Refining a minibinder against a bacterial SnoaL-like protein

The target is a bacterial SnoaL-like domain-containing protein.

Target sequence: MINNVVETWHGIISGANPEALNDLLAEDATFYSPVVFTPQQGKQITAMYLLAAFATLAGPDNNFHYTKEVLDGNTAVLEFEATVDGKYINGVDIITCDDAGKIVEFKVMVRPLQAINLLHEKMRAALAQAQG

Starting binder sequence: GEEEEAERAYRELIENDDEATETLQAAYAALRILKARADNGDKEKFAKIYRFALEQFRPLIAQAQEELERRRRRRRRR

In silico complex, binder last:
């Protein structure tokens, strides 16, 4: 049931235990990034992406908040806003669960172009730091 | 430690140009973002999140290592 899924998700976002993601994500969960073309298949990679997104968007200075929540059947659409490095980020989390209440799909879309470019740059910078 | 082992294993794997590399690069980027927050931010909160993420990274590394070894065995049978 999507209502319980969204309630649990809000608890995780508010600084709750990340291990709750183990119980919330289906083993075959798929993550659709706003910047990486290839969908990321599997619970582990999905959890890592969600936590990295949280660390990027929902810190103390980011003013992350949901602006609209639409829940219907097994699907939730959660629109959010945040500020990262002085740039406005507007996006949506589209969350689909199965009948057991496990997330099978988590898709993120973002606007405007500058926001997409910023998020992509942060990902590339993280990889480049290992190169020196 | 466990972090250093994961980084070494990752670097060895990306030297091979295969499909598993894209997923590993995405996972490693996520891990690096989380580490930066743990090192420079709310240390207690993000340290716990980082350790959890590292636990998720380990099976991804293991899967890629097994696939690489499987390919090497196929080549030796030529």
């Amino acid at each position: 049931m999507i209502n319980n899924v969204v309630e649990t998700w809000h608890g995780i976002i508010s600084g709750a235990n990340p291990e709750a993601l183990n119980d919330l994500l289906a083993e075959d969960a798929t993550f659709y990034s706003p910047v990486v073309f290839t969908p990321q298949q599997g619970k582990q990679i999905t959890a890592m992406y969600l936590l990295a997104a949280f660390a990027t968007l929902a810190g103390p200075d980011n003013n992350f908040h949901y602006t609209k929540e639409v829940l219907d059947g097994n699907t939730a659409v959660l629109e959010f806003e945040a500020t990262v490095d002085g740039k406005y980020i507007n996006g949506v989390d589209i969350i689909t669960c199965d009948d057991a209440g496990k997330i099978v799909e988590f898709k993120v879309m973002v606007r405007p172009l500058q926001a997409i470019n910023l998020l992509h740059e942060k990902m590339r910078a993280a990889l480049a730091q290992a190169q020196g | 430690g466990e972090e250093e082992e994961a980084e070494r294993a990752y670097r060895e794997l990306i030297e091979n140009d295969d499909e598993a590399t894209e997923t590993l690069q995405a996972a490693y980027a996520a891990l690096r973002i989380l580490k930066a927050r743990a090192d420079n931010g709310d240390k207690e909160k993000f340290a716990k999140i980082y350790r959890f993420a590292l636990e998720q990274f380990r099976p991804l590394i293991a899967q890629a290592q097994e696939e690489l070894e499987r390919r090497r065995r196929r080549r030796r049978r030529r």

All structures and binding effects described here are computed predictions, not experimental measurements.

Trial 1 applies A27V/R32Y to the starting binder, and predicted binding is reduced. Both positions lie on binder helix 2, where A27 rests against target M48 and R32 against target A126. The edited binder cannot be placed reliably on the target, so there are no new contacts to explain the loss. The starting sequence remains the working design.

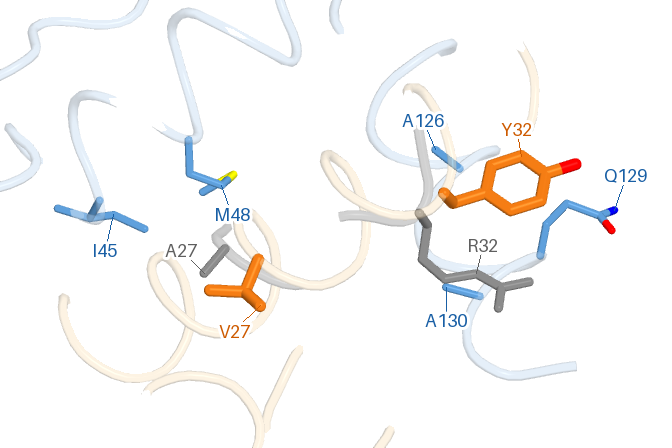
Binder edits A27V/R32Y, with old side chains in gray and new ones in orange, beside target M48, A126 and Q129 in blue. Each close-up shows one of several predicted models, with close polar atoms joined by dashes; the text goes by what most predictions agree on, which may be fewer bonds.

Trial 2, L31F/A53F, also reduces predicted binding. Before the edits, binder L31 on helix 2 lies against target M48, which A53 on helix 3 only grazes. Two aromatic rings may crowd that methionine, but the new complex is too uncertain to tell. Neither edit is kept.

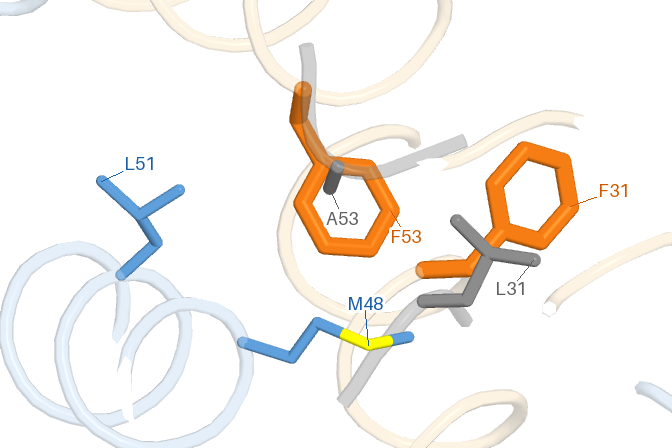
Binder edits L31F/A53F beside target M48 and L51.

In trial 3, A30M/K48R improves predicted binding. On binder helix 2, A30 touches only target M48, whereas the long, flexible methionine also reaches Y49, A52 and M123, apparently filling a hydrophobic space. On helix 3, K48 leans on target P18; arginine keeps that contact and adds a hydrogen bond to target N17 and a salt bridge with E19. Elsewhere, binder Y10 gains a hydrogen bond to the target's A130 backbone, and binder Q25 gains one to target Q131. Either edit could account for the gain, and both enter the working design.

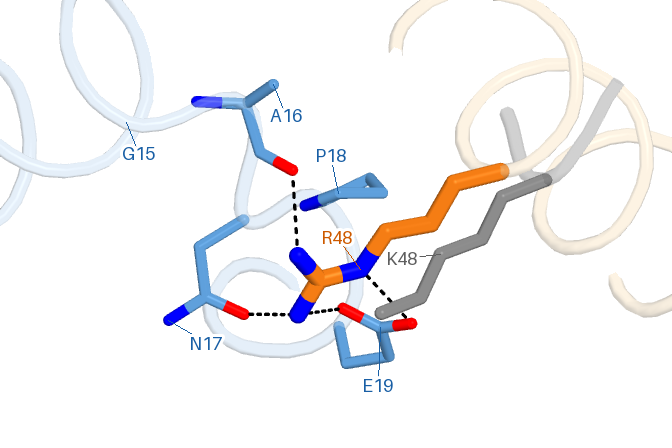
Binder edit K48R with target N17, P18 and E19.

Trial 4 introduces Y10F/L60I, and predicted binding is greatly reduced. Phenylalanine lacks the hydroxyl that lets binder Y10, on helix 1, bond to the target's A130 backbone. Isoleucine changes the branching at L60, a helix 3 residue that meets target Q44 and I45. Either change could hurt, but no trustworthy model of the complex emerges, and both are dropped.

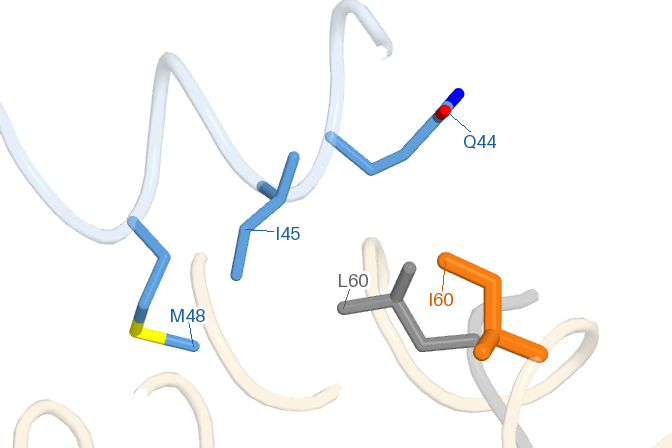
Binder edit L60I near target Q44, I45 and M48.

With Y10A/T23L in trial 5, predicted binding is again sharply reduced. Alanine removes both the ring and the hydroxyl that binder Y10 presents to target A130, while leucine enlarges T23, a helix 2 residue touching target I45. The new binding geometry is unresolved. Y10 may be important, but neither this trial nor the previous one changes it alone. The working design stays as it is.

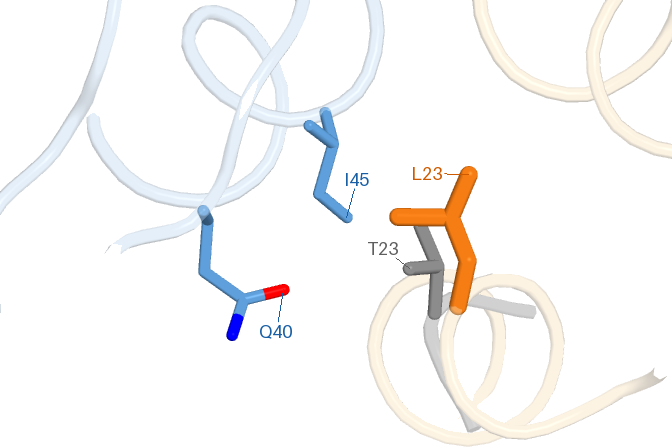
Binder edit T23L near target Q40 and I45.

Trial 6 makes L34V/I49V, and predicted binding is greatly improved. On binder helix 2, V34 retains the leucine's contacts with target L51 and A52. On helix 3, V49 stays against target L51 and F54 but lets go of P18. The gains appear nearby: binder I33 meets target A52, binder K45 hydrogen bonds to the target's A58 backbone, and binder F46 reaches target G59. Smaller hydrophobic side chains may let the helices settle more snugly, though the edits cannot be judged separately. Both are carried forward.

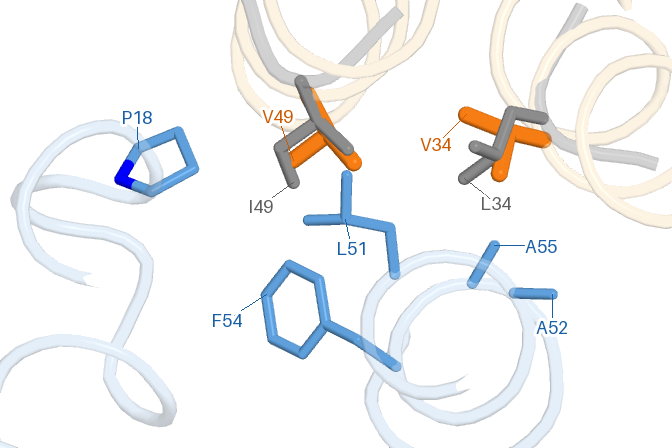
Binder edits L34V/I49V with target P18, L51, A52 and F54.

Trial 7, R37K/L60I, strongly reduces predicted binding. Binder R37, on helix 2, hydrogen bonds to the target's A55 backbone and to N62, and forms a salt bridge with D61. Lysine merely rests against A55, and the bonds from binder Y10 and K45 to the target backbone also vanish. Binder I60 touches target I45 as well as Q44. Losing the arginine's hydrogen bonding is a plausible cause, but L60I also features in trial 4 and may share the blame. The pair is discarded.

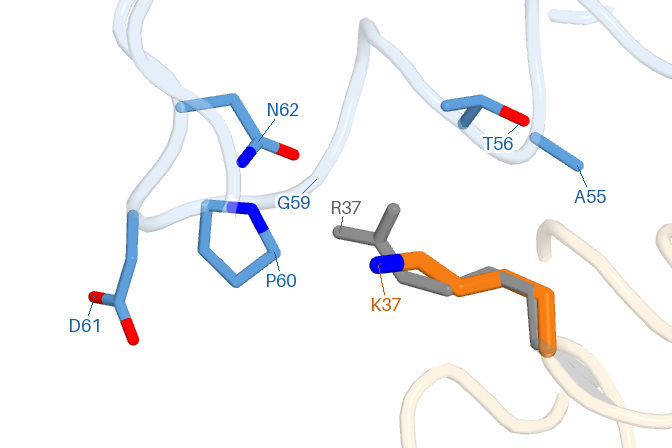
Binder edit R37K with target A55, D61 and N62.

In trial 8, R32Q/P59I gives improved predicted binding. The contacts do not explain why: binder R32 gives up a hydrogen bond to target Q129, its replacement finds no lasting partner, and I59 sits against target Q44 as the proline did. One possibility is that helix 3 is steadier without proline, which cannot donate a backbone hydrogen bond. Both edits join the working design.

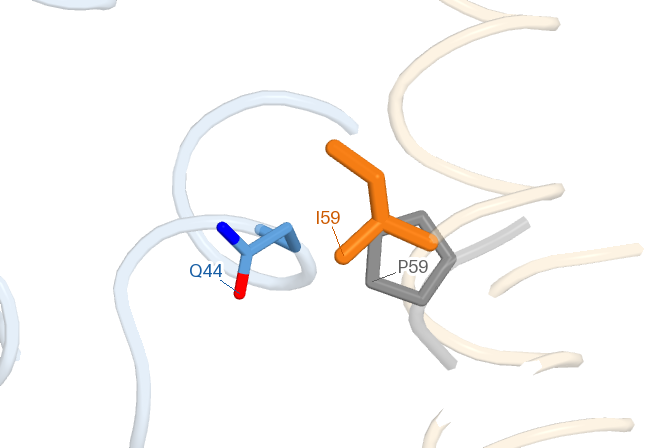
Binder edit P59I beside target Q44.

Trial 9 tests I33Y/Q56Y, and predicted binding is reduced. On helix 2, binder Y33 trades the isoleucine's contacts with target A52 and A126 for A55 and T56, hydrogen bonding to the latter. On helix 3, Y56 keeps target Q44 and M48, adds A47 and L51, and bonds to N22. However, binder Y10 loses its backbone bond, and binder A26 and A27 part from target Y49 and M48, respectively. The rings may win local contacts at the expense of the wider fit, and they are not retained.

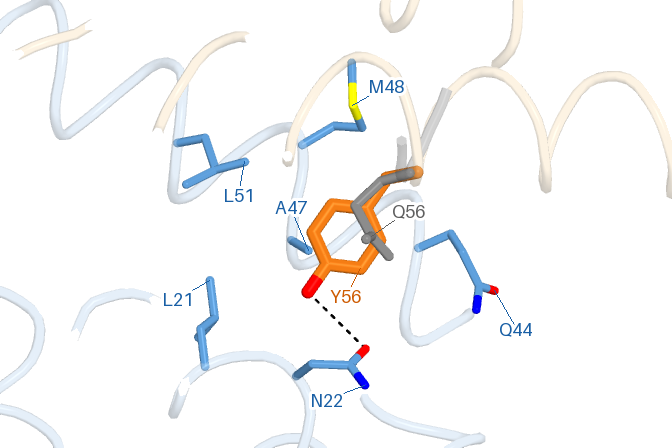
Binder edit Q56Y among target N22, Q44, A47, M48 and L51.

A53M/L60R, in trial 10, reduces predicted binding too. Binder M53 presses against target M48 and L51, which alanine hardly reaches, while R60 largely loses the leucine's contact with target Q44. Binder Q63 gains a hydrogen bond to that glutamine, but binder A26, L31 and I33 each lose a contact. This suggests that added bulk on helix 3 may displace helix 2. The edits are set aside.

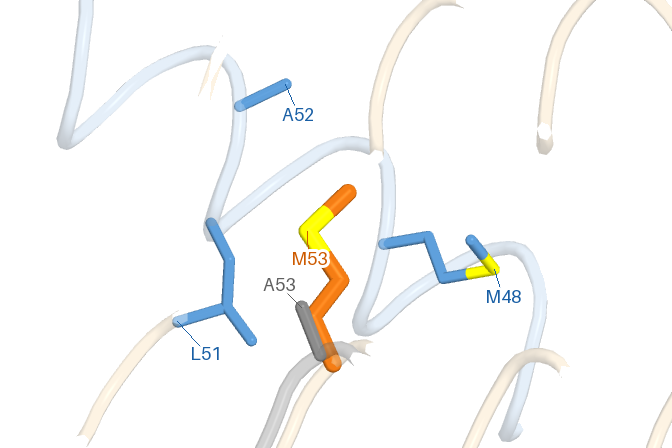
Binder edit A53M with target M48, L51 and A52.

Trial 11, Q25Y/R37Q, leaves predicted binding essentially unchanged. Binder Q25, on helix 2, by now only skims the target, whereas tyrosine lies against target Q131. Binder Q37 loses the arginine's links to target D61 and N62 but preserves the hydrogen bond to the A55 backbone. Those loop contacts may be dispensable, or the tyrosine may compensate. The working design is not replaced.

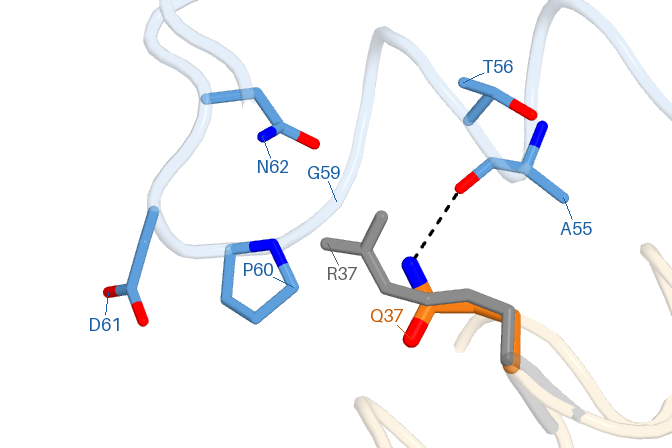
Binder edit R37Q with target A55, D61 and N62.

Trial 12 makes R37Q/E66A, and predicted binding is again about the same. Binder position 66, on helix 3, has no persistent target contact as either residue, and Q37 again holds the target's A55 backbone. With no tyrosine to compensate, this is better evidence that the links to target D61 and N62 add little, perhaps because water competes for such polar groups. The working design keeps R37 and E66.

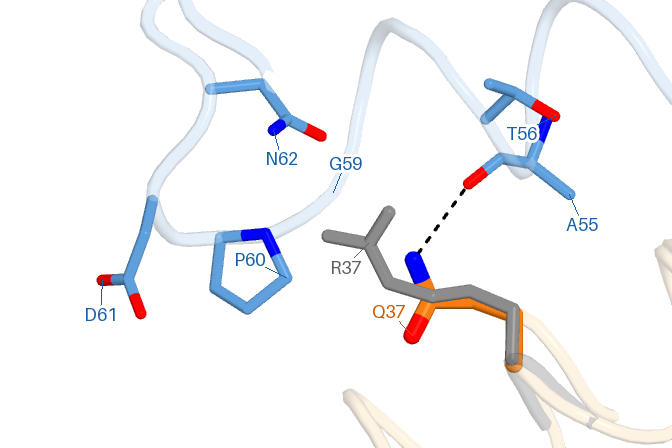
Binder edit R37Q beside target A55, T56 and G59 through N62.

With Q25Y/Y28F in trial 13, predicted binding is effectively unchanged. Binder Y25 again meets target Q131, and F28, also on helix 2, covers target A130 as Y28 does. The ring seems sufficient at position 28, and the added contact at 25 brings no evident benefit. Neither edit is adopted.

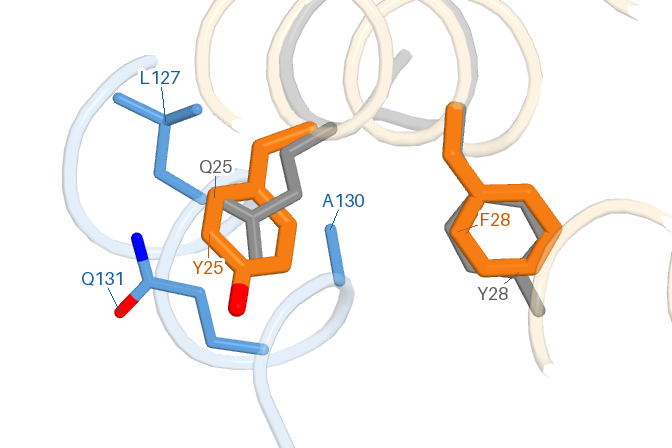
Binder edits Q25Y/Y28F near target L127, A130 and Q131.

Trial 14 introduces M30W/R48F, which reduces predicted binding. Binder W30 keeps the methionine's partners and adds target A126. Binder F48 still lies against target P18 and E19, but cannot supply the arginine's hydrogen bond to N17 or salt bridge with E19. Binder F52 also slips off target P18 and E19, and binder A26 off target Y49. Lost polar pairing, an oversized tryptophan or both could be responsible, and M30 and R48 stay.

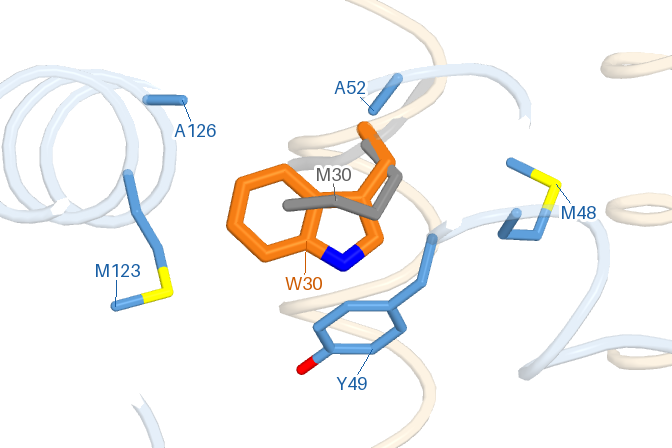
Binder edit M30W among target M48, Y49, A52, M123 and A126.

In trial 15, A29F/V49L, predicted binding is reduced. On helix 2, binder F29 extends the alanine's contacts with target A126 and L127 to K122 and M123, while binder L49 regains target P18. Meanwhile, binder M30 loses target M123, binder A26 loses target Y49, and Y10's backbone bond disappears. The ring may compete with M30 for space, and leucine may undo the fit gained in trial 6. Both edits are rejected.

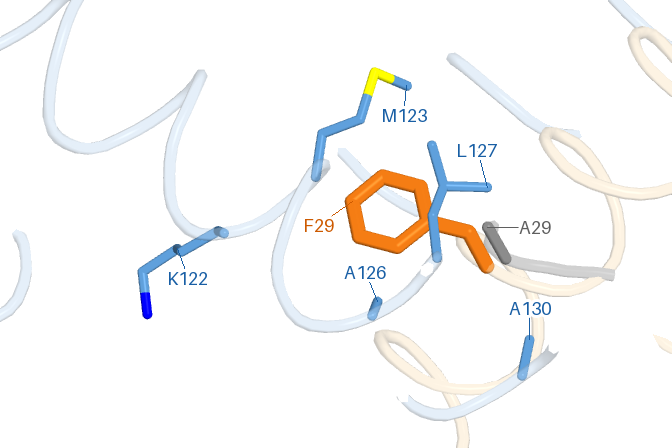
Binder edit A29F with target K122, M123, A126 and L127.

Trial 16 applies A53R/Q63E to helix 3, and predicted binding is greatly reduced. Unlike alanine, binder R53 makes full contact with target M48 and L51 and hydrogen bonds to Q44, while E63 loses the glutamine's faint touch on target Q44. Binder L31 separates from target M48, and binder R48 from target N17 and P18. A large charged group is probably costly against this hydrophobic patch, although Q63E may contribute. The working design stands.

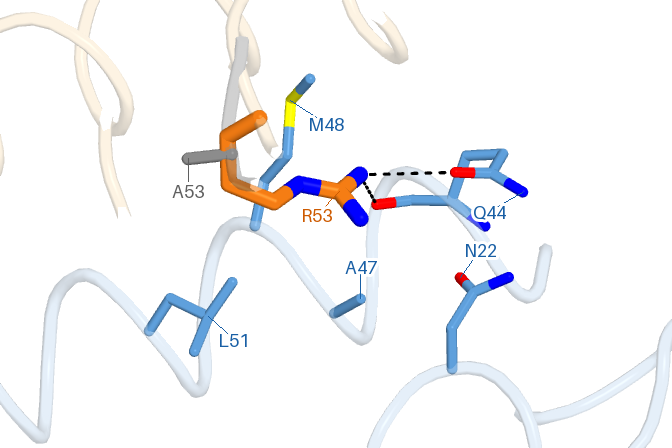
Binder edit A53R among target Q44, M48 and L51.

Trial 17, A29V/R37L, reduces predicted binding. Binder V29 keeps target L127 but loses A126. Binder L37 still touches target A55, yet its nonpolar side chain makes none of the arginine's polar contacts. Binder Y10 and K45 lose their bonds to the target backbone, and binder D42 leaves target P60. Across the variants at 37, arginine and glutamine bond to the A55 backbone and are tolerated, whereas lysine and leucine do not and accompany losses. That bond may therefore matter, though the partner edits prevent a firm conclusion. Neither edit is kept.

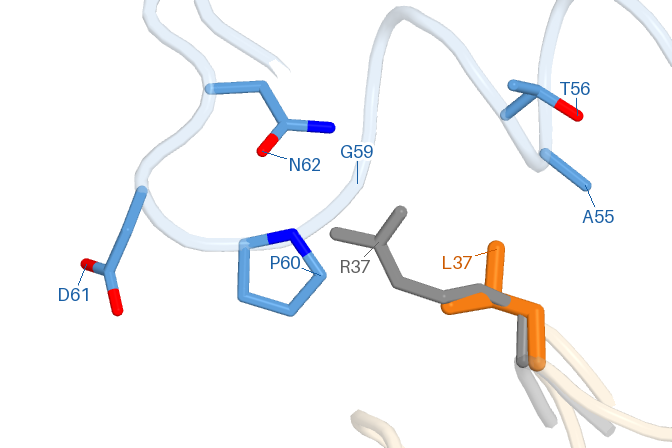
Binder edit R37L with target A55, P60, D61 and N62.

The best design overall is the working design from trial 8, carrying A30M/R32Q/L34V/K48R/I49V/P59I. Its predicted binding is greatly improved over the start, and its interface is modelled with confidence.

Final binder sequence: GEEEEAERAYRELIENDDEATETLQAAYAMLQIVKARADNGDKEKFARVYRFALEQFRILIAQAQEELERRRRRRRRR

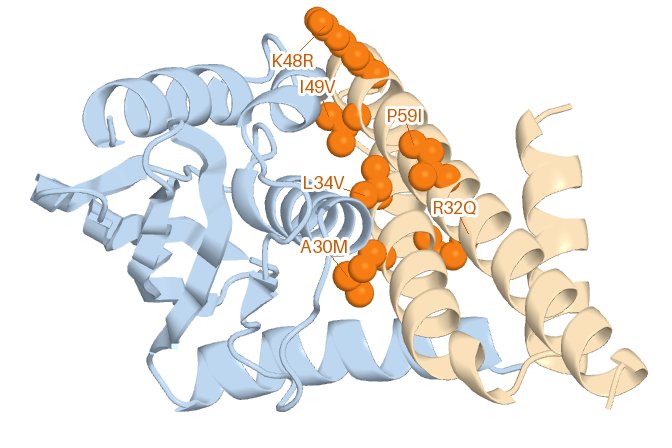
The whole final complex, with the target in pale blue, the binder in pale orange and side chains that differ from the start as orange spheres.

The predictions favor a binder that covers the target's hydrophobic stretch from M48 to A55 with carefully sized side chains. On the binder, that means a flexible methionine at 30, small valines at 34 and 49, and support from L31, I33, F46, F52 and F57. Binder A29 and an aromatic ring at 28 meet the target helix bearing A126, L127 and A130, while binder I59 and L60 lie against target Q44.

Around this core, the predictions favor well-placed polar groups. Binder R48 pairs with target N17 and E19, binder Y10 and R11 bond to the target's A130 backbone, and binder K45 bonds to its A58 backbone. Arginine or glutamine at binder position 37 serves the target's A55 backbone.

The changes to avoid are extra bulk at binder positions 29, 33 and 53, large rings or charge crowded around target M48, replacement of binder L60, and loss of the hydrogen bonds from binder positions 10, 37 and 48. Because the edits come in pairs, these individual preferences remain inferences. The recurring pattern is that a larger side chain can gain contacts while its neighbors lose theirs, so predicted binding appears to depend on the fit of the whole interface.